# Mutating an antibody Fv against a DUF4242 domain

The binder covered a helix, the loop following it and neighboring strand residues on a DUF4242 domain-containing protein from Gammaproteobacteria incertae sedis. All structures and binding outcomes here came from prediction, not measurement.

Target sequence: MYVAIRHEISDSNAFWEKASSFVIPPDIKLLYSFPNQDGAKGNCLWEAESVAAVKKFVEGNLGQFSINEYYEVNPNNSIGIQ

Starting Fv: VH: QVQLVQSGAEVKKPGASVKVSCKASGYLSEYASIHWVRQAPGQGLEYMGWIFLYTGSTNYAQKFQGRVTMTRDTSISTVYMEVRRLRSDDTAVYYCATINQRDFVWGQGTLVTVSS VL: DIVMTQSPSSLSASVGDRVTITCRASQNIDDALHWYQHEPGKAPKLLIYAASYLEGGVTSRFSGSGSGTDFTLTISTLQPEDFATYYCLQVYELPFTFGGGTKVDIK

Predicted structure:
């Protein structure tokens, strides 16, 4: 399944520094990462076994630097992820 | 796919410094980090530290603190790793690497030989 | 820094042997441990990630187990191409740290 995240990032340097050294666990895979121009916002797409798996990893590692909104993507009505 | 291309082999005398370059070919985000690992002849792999490309922030393994400096020039997608006050036991192959998901993408390695 | 203690430092084995290599972490690292195969002059090759997951394209003769502080790499039936040096790497926290390595030589 696919999980999208919208990041509102309170500490851009700390967020992206922490993200740069991630070792991603086997049950999730980062497909896309789209930071905005100053890195204070970002959108990500993950392939995962569940929304909970992605949320656990992202909140555990980045939750202190951001407020994150998670949703399951409908791949049948998506363009570009098939 | 990113490739990391390192500078060529170097021969140095004890007490000198060496600066190894690591250039990203292909796409590498400035929100990436470059890690450095070395292997002395007949020895194991040693993790040296890393640099975060966007800010230049660094973290060094305790063994290398005070002798190693990592810098970057994002305009040419290049990281530098400098070892000062070289000793004969700094003779090693030095690798740069970046993380892709959970594995490293490795540079080809740079042999640094420290001899009288 | 987290210390990774790997044993044995070397071993001699014959083709067809079962080989077991261990790593112990100085603190809990959950399952954040990788196993690499390394031949001089080549980049390290990832075999096992997250303690027990086989990397794509790696032969099923390799397996990993363990969590917390004690970890094991097993080669079930040693083949000629398996004579190399093996390393564990903790990726739980920076700076990452390698084990001392295990050289597997032909008997």
């Amino acid at each position: 399944m696919y999980v999208a995240i919208r990041h509102e990032i309170s500490d851009s340097n700390a967020f992206w520094e922490k993200a740069s050294s991630f070792v991603i666990p086997p049950d999730i895979k980062l497909l896309y990462s789209f930071p905005n121009q100053d890195g204070a916002k970002g959108n990500c797409l993950w392939e995962a076994e569940s929304v909970a798996a992605v949320k656990k990893f992202v909140e555990g590692n980045l939750g202190q630097f951001s407020i994150n909104e998670y949703y399951e993507v409908n791949p049948n009505n998506s363009i570009g992820i098939q | 796919q990113v490739q990391l291309v390192q500078s060529g082999a170097e021969v140095k005398k004890p007490g000198a410094s060496v600066k190894v370059s690591c250039k990203a070919s292909g796409y590498l985000s400035e929100y990436a980090s470059i890690h450095w690992v070395r292997q002395a002849p007949g020895q194991g792999l040693e993790y040296m530290g890393w640099i975060f490309l966007y800010t230049g922030s660094t973290n060094y393994a305790q063994k290398f603190q005070g002798r190693v400096t990592m810098t970057r020039d994002t305009s040419i997608s290049t990281v530098y790793m400098e070892v000062r006050r070289l000793r004969s036991d700094d003779t090693a192959v030095y690798y740069c690497a970046t993380i892709n998901q959970r594995d490293f993408v490795w540079g080809q390695g740079t042999l640094v030989t420290v001899s009288s | 820094d987290i210390v990774m203690t790997q044993s044995p430092s070397s071993l001699s084995a014959s083709v067809g042997d079962r080989v077991t290599i261990t790593c112990r972490a100085s603190q809990n690292i959950d399952d954040a441990l990788h196993w690499y195969q390394h031949e001089p002059g080549k980049a390290p090759k990832l075999l096992i990630y997250a303690a027990s997951y086989l990397e794509g394209g790696v032969t099923s003769r390799f397996s990993g187990s363990g969590s917390g502080t004690d970890f094991t790499l097993t080669i079930s039936t040693l083949q000629p191409e398996d004579f190399a040096t093996y390393y564990c790497l903790q990726v739980y926290e920076l700076p990452f740290t390698f084990g001392g390595g295990t050289k597997v030589d032909i008997k």

Numbering runs sequentially along each chain. Binder residues are marked heavy or light; all others belong to the target. Initially, heavy CDR-H1 and CDR-H2 covered N13, W16, E17 and S20 on the helix, CDR-H3 reached S21 and the backbone around I24, and the light chain met loop residues V23 and P26.

## The helix and the adjoining loop

The first variant combined heavy Y54Q + light H34W, in CDR-H2 and CDR-L1, where the original residues grazed N13 and V23, respectively. The pair was predicted to be tolerated, ranking about level with the start, and was not kept. The glutamine stayed marginal, while the tryptophan rested against V23 without evident gain.

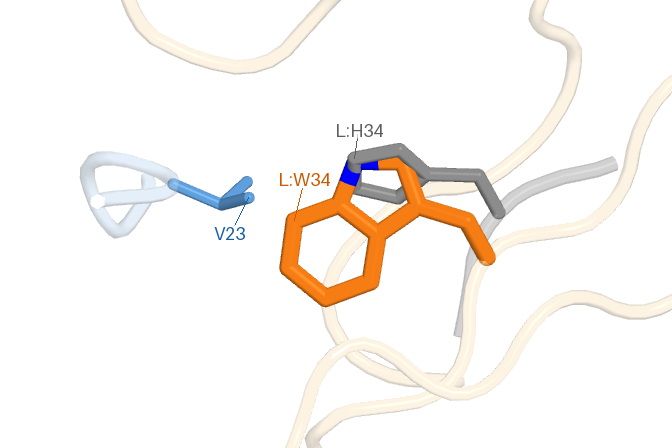
Light H34W beside V23, with the old side chain gray, the new one orange and target residues blue. The close-ups each come from a single predicted structure, whose polar contacts are dashed; a bond that most other predictions lack is treated as absent in the text.

Heavy Y31W + light Y49W enlarged two aromatics: the CDR-H1 tyrosine lying against W16 and P35, and a framework tyrosine against P26. The calculation strongly disfavored this variant. It yielded no reliable binding pose; either indole may have been too bulky.

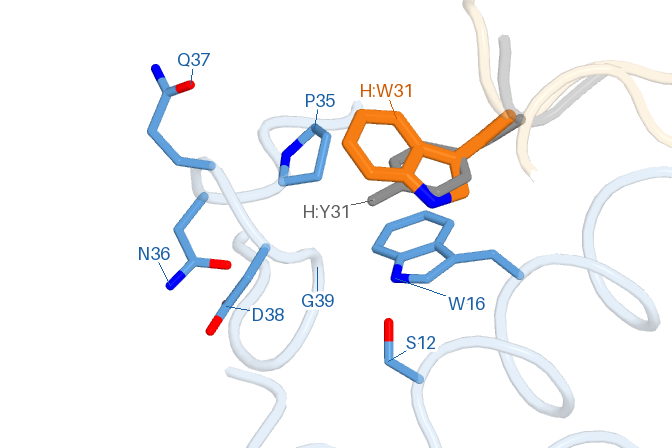
Heavy Y31W with nearby target residues including W16 and P35.

Light V91A shortened a CDR-L3 side chain that sat against V23. The modelled interaction got weaker. Alanine made no consistent target contact, and light A50 lost its contact with P26, suggesting that nonpolar bulk here helped seat the light chain on the loop.

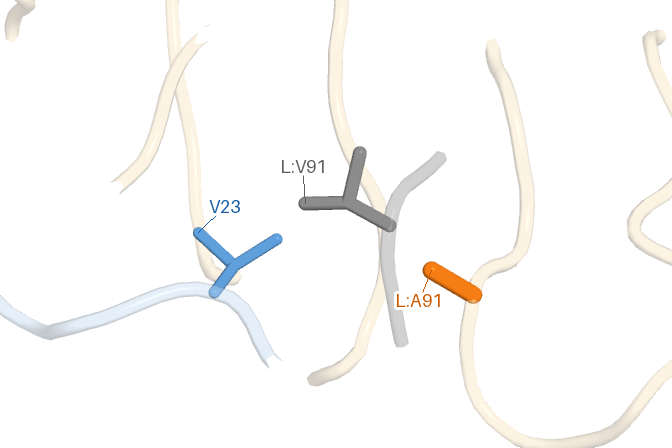
Light V91A next to V23.

## CDR-H3, CDR-L3 and their neighbors

Heavy R102Y replaced a CDR-H3 arginine that hydrogen-bonded to the backbone of I24, P25 and I28. It ranked higher and became the best design so far. The tyrosine only brushed V23 and I24, so the contacts did not explain the gain. Possibly a flexible, charged side chain was costly beside this nonpolar loop.

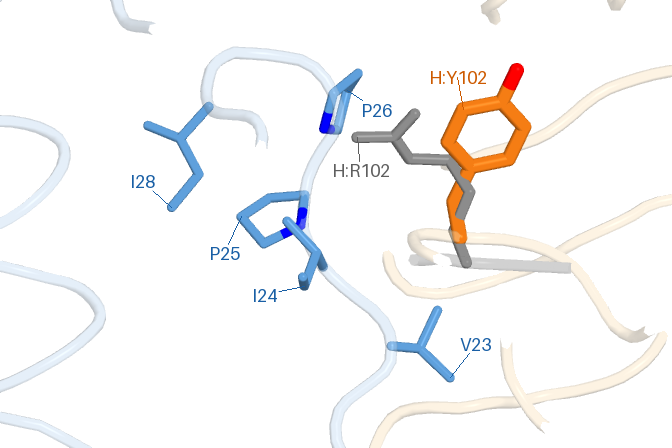
Heavy R102Y alongside V23, I24, P25, P26 and I28.

Light F96L removed a CDR-L3 ring that leaned on V23. This was predicted to destabilize the complex severely. Leucine, though also hydrophobic, kept no dependable target contact, so the ring's reach or flat shape probably mattered.

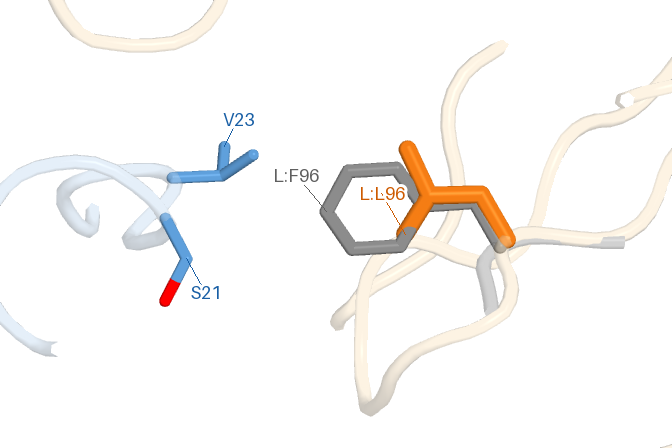
Light F96L near S21 and V23.

Heavy Y31S + heavy Y102F took away the ring against W16 and P35, and the hydroxyl of the tyrosine skirting V23 and I24. The variant ranked far below the best design so far. No convincing complex emerged. Losing a whole ring seemed the likelier cause, although the mutations were not separated.

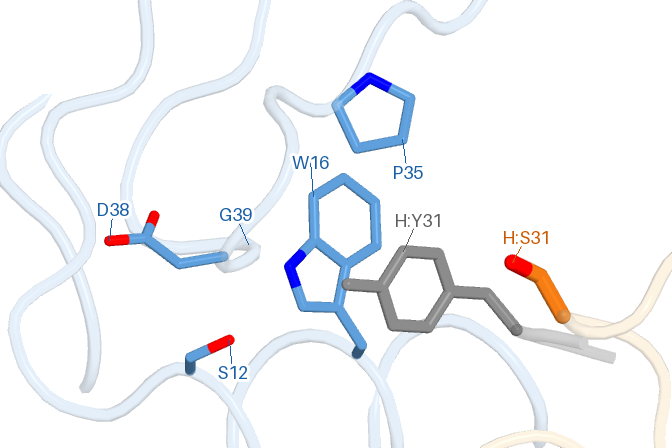
Heavy Y31S with W16, P35 and surrounding target residues.

In CDR-L3, light L94F + light F96I changed a leucine at the fringe of S21 and the phenylalanine on V23. The calculation disfavored the pair. Light F94 settled against S21 and heavy F104 gained contact with V23, but light I96 had no lasting hold on the target. The new contacts apparently could not replace the ring at light 96.

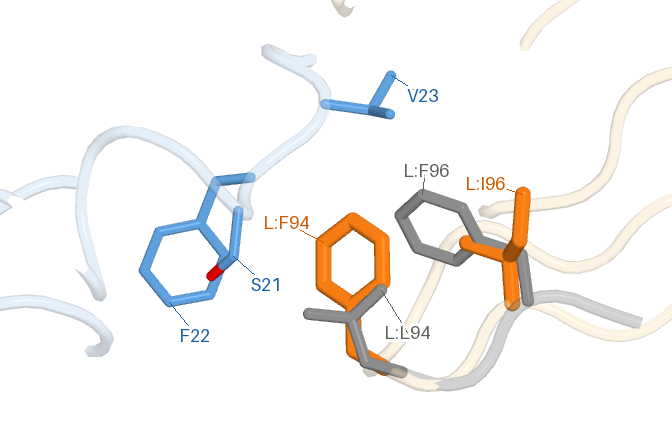
Light L94F + light F96I facing S21, F22 and V23.

Heavy Y31L + heavy S33Y altered the tyrosine on W16 and P35 and a serine hydrogen-bonded to the backbone of S20. The pair was predicted to be highly damaging. The binder could not be placed with confidence. Leucine may have been a poor substitute for the ring, or tyrosine may have crowded the helix where serine had fitted.

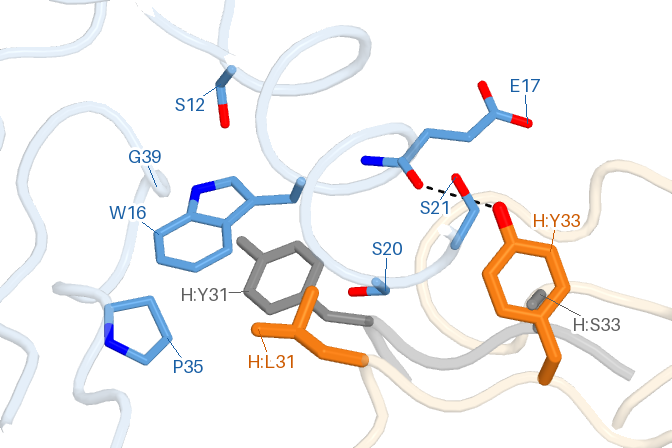
Heavy Y31L + heavy S33Y near W16, E17, S20, S21 and P35.

## The loop from F22 to P26

Light Y53H exchanged a CDR-L2 ring that rested on P26. The ranking was essentially unchanged, and the mutation was not carried forward. Histidine preserved the contact, suggesting that a smaller, more polar ring could also cover the proline.

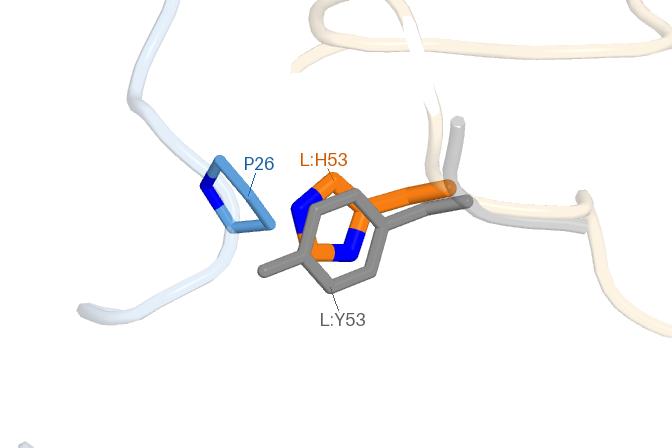
Light Y53H beside P26.

Heavy I99V + light Y49F trimmed the CDR-H3 isoleucine touching S21 and F22 and the tyrosine touching P26. The modelled interaction got much weaker. Valine merely skimmed F22, whereas phenylalanine stayed on P26 and light L94 gained contact with S21. The shortened heavy side chain was the more plausible cause, though the missing hydroxyl could have contributed.

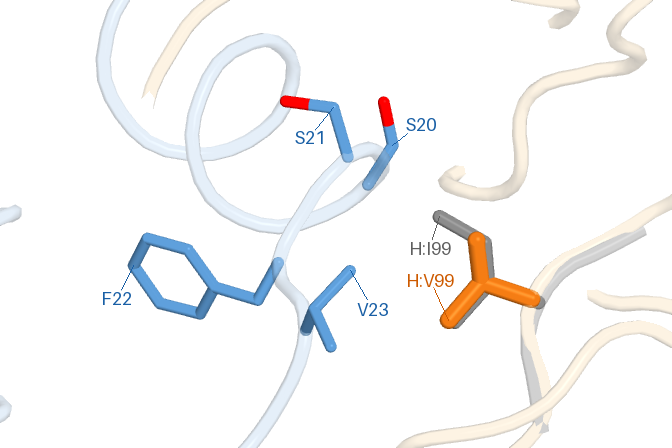
Heavy I99V with S20, S21, F22 and V23.

Light Y49N + light V91Y changed the tyrosine on P26 and the valine on V23. Predicted to stabilize the complex, both joined heavy R102Y in the best design so far. Asparagine touched P26 only faintly, while the new tyrosine lay against V23. A larger surface at light 91 would fit the earlier loss with alanine, but neither mutation was tested alone.

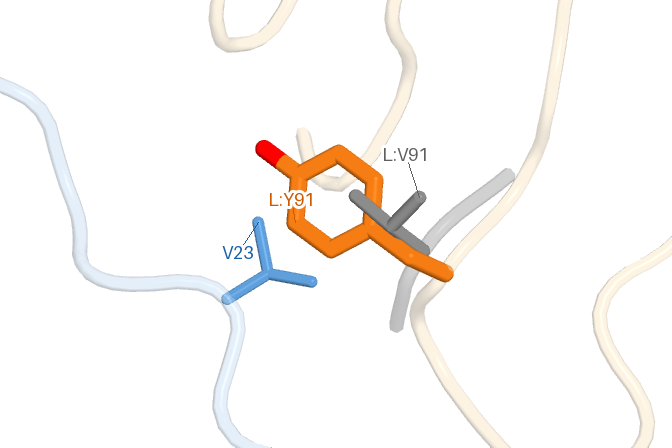
Light V91Y next to V23.

Light F96N put a polar amide in place of the ring, which in this design made only glancing contact with S21 and V23. The variant ranked lower. Like leucine and isoleucine, asparagine did not steadily engage the target. Even with little direct contact, phenylalanine may have helped shape the surface receiving V23.

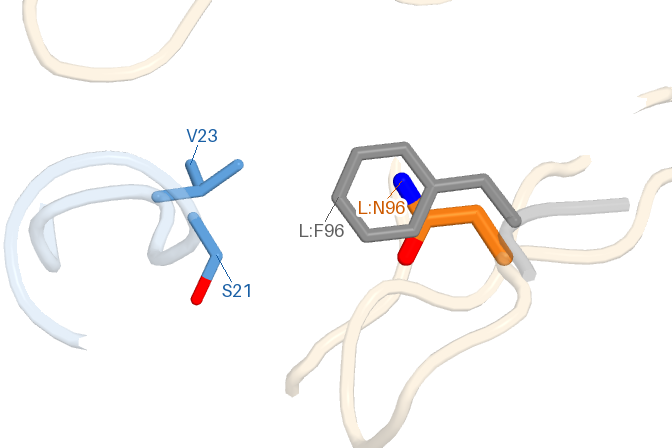
Light F96N near S21 and V23.

## The backbone at I24 and L30, and the helix rim

Heavy Q101V + heavy Y102S changed adjacent CDR-H3 residues. The glutamine shared a main-chain hydrogen bond with I24, bonded to the backbone of L30 and lay against that residue; the tyrosine brushed V23 and I24. The calculation strongly disfavored the pair. Valine kept the main-chain bond and leaned on I24 but lost L30, while serine remained peripheral. Valine cannot offer a side-chain hydrogen bond, which may explain part of the drop.

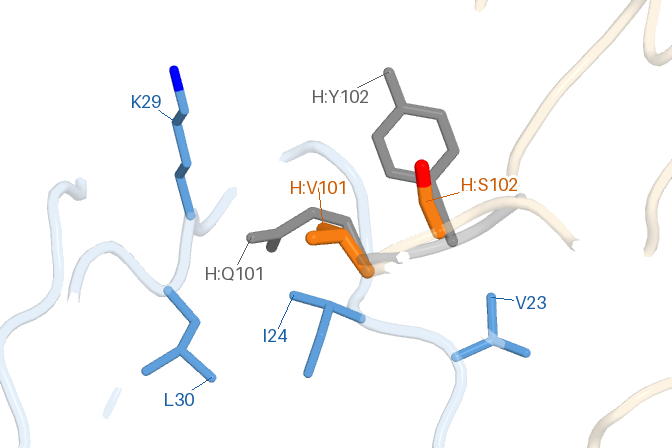
Heavy Q101V + heavy Y102S with V23, I24, K29 and L30.

Heavy Q101I + heavy Y102L made the same positions aliphatic, replacing the glutamine bonded to I24 and L30 and the tyrosine bordering V23 and I24. This variant ranked far lower. With no trustworthy pose to inspect, loss of the amide, the ring or both could have been responsible.

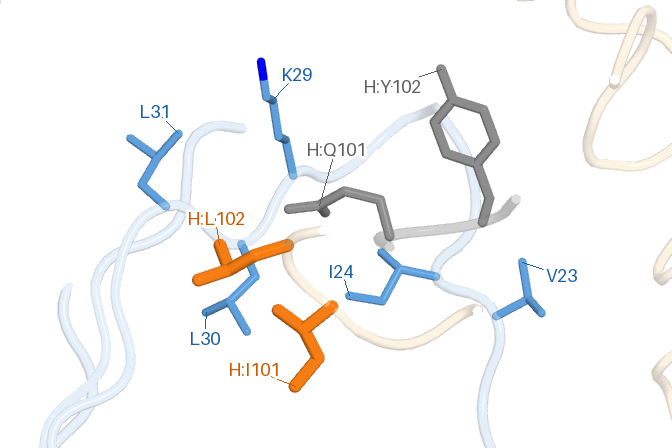
Heavy Q101I + heavy Y102L near V23, I24, K29, L30 and L31.

Heavy A32S + light L94D made two rim positions polar; the CDR-H1 alanine had grazed S20, and the CDR-L3 leucine S21. The pair was predicted to be advantageous and entered the best design so far. Serine still only skimmed S20, and aspartate had no persistent target contact, so no new interaction accounted for the gain. Polar groups may simply have suited these edges.

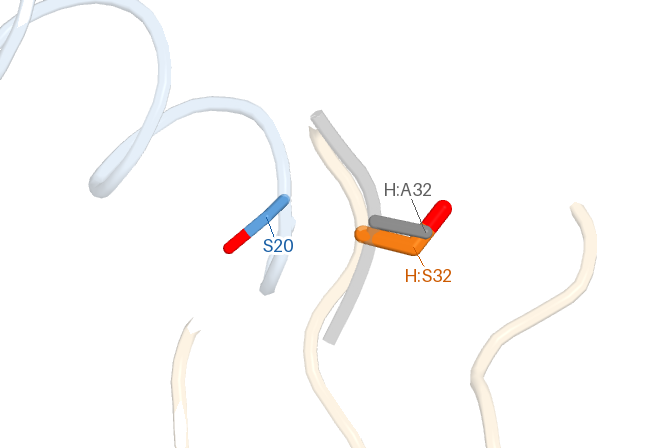
Heavy A32S beside S20.

Heavy Y31G + heavy Q101S removed the ring on W16 and P35 and shortened the glutamine bonded to I24 and L30. The modelled interaction became far weaker. Glycine just reached S20, and serine retained only the main-chain bond to I24. Heavy S33 gained packing and a main-chain bond with S20, but heavy T55 left N13 and light A50 left P26. Losing two anchors together probably shifted the binder.

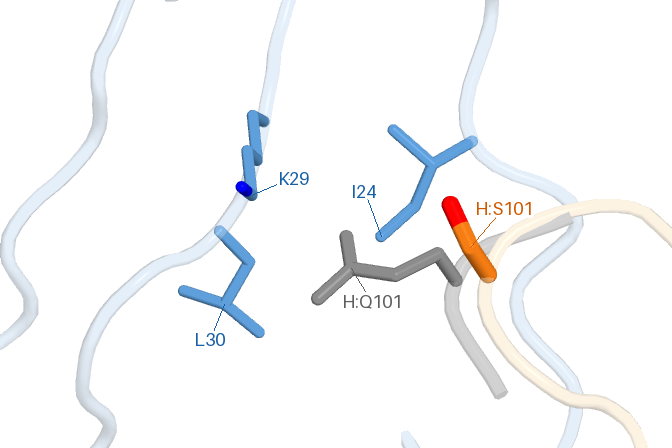
Heavy Q101S with I24, K29 and L30.

## The complex as a whole

The best design overall carried heavy A32S + heavy R102Y + light Y49N + light V91Y + light L94D. It ranked far above the start, with a confidently predicted interface.

Final Fv: VH: QVQLVQSGAEVKKPGASVKVSCKASGYLSEYSSIHWVRQAPGQGLEYMGWIFLYTGSTNYAQKFQGRVTMTRDTSISTVYMEVRRLRSDDTAVYYCATINQYDFVWGQGTLVTVSS VL: DIVMTQSPSSLSASVGDRVTITCRASQNIDDALHWYQHEPGKAPKLLINAASYLEGGVTSRFSGSGSGTDFTLTISTLQPEDFATYYCLQYYEDPFTFGGGTKVDIK

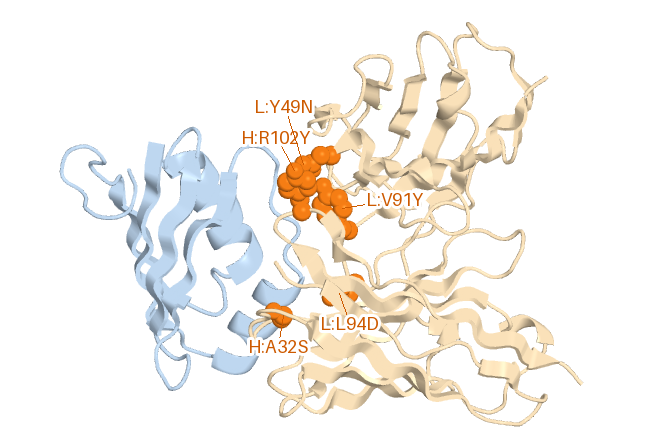
The final complex, with the target pale blue, the binder pale orange and side chains that differ from the start as orange spheres.

On the helix side, the predictions favored tyrosine at heavy 31 against W16 and P35, isoleucine at heavy 99 against S21, and a small hydrogen-bonding serine at heavy 33 beside S20. They also favored glutamine at heavy 101, able to reach the L30 backbone while its main chain paired with I24. Every replacement at these positions fared much worse, though always alongside a second mutation. Heavy W50, F52, T55 and S57 completed the contacts with the helix and were never varied.

On the loop, the predictions favored aromatic cover for V23, from phenylalanine at light 96 and tyrosine at light 91, the latter introduced together with asparagine at light 49. P26 accepted either tyrosine or histidine at light 53. Tyrosine was preferred to arginine at heavy 102, and polar residues at heavy 32 and light 94 were favored as a pair. The calculations argued against shrinking light 91, removing the ring at light 96, or giving up the contacts of heavy Y31 and heavy Q101.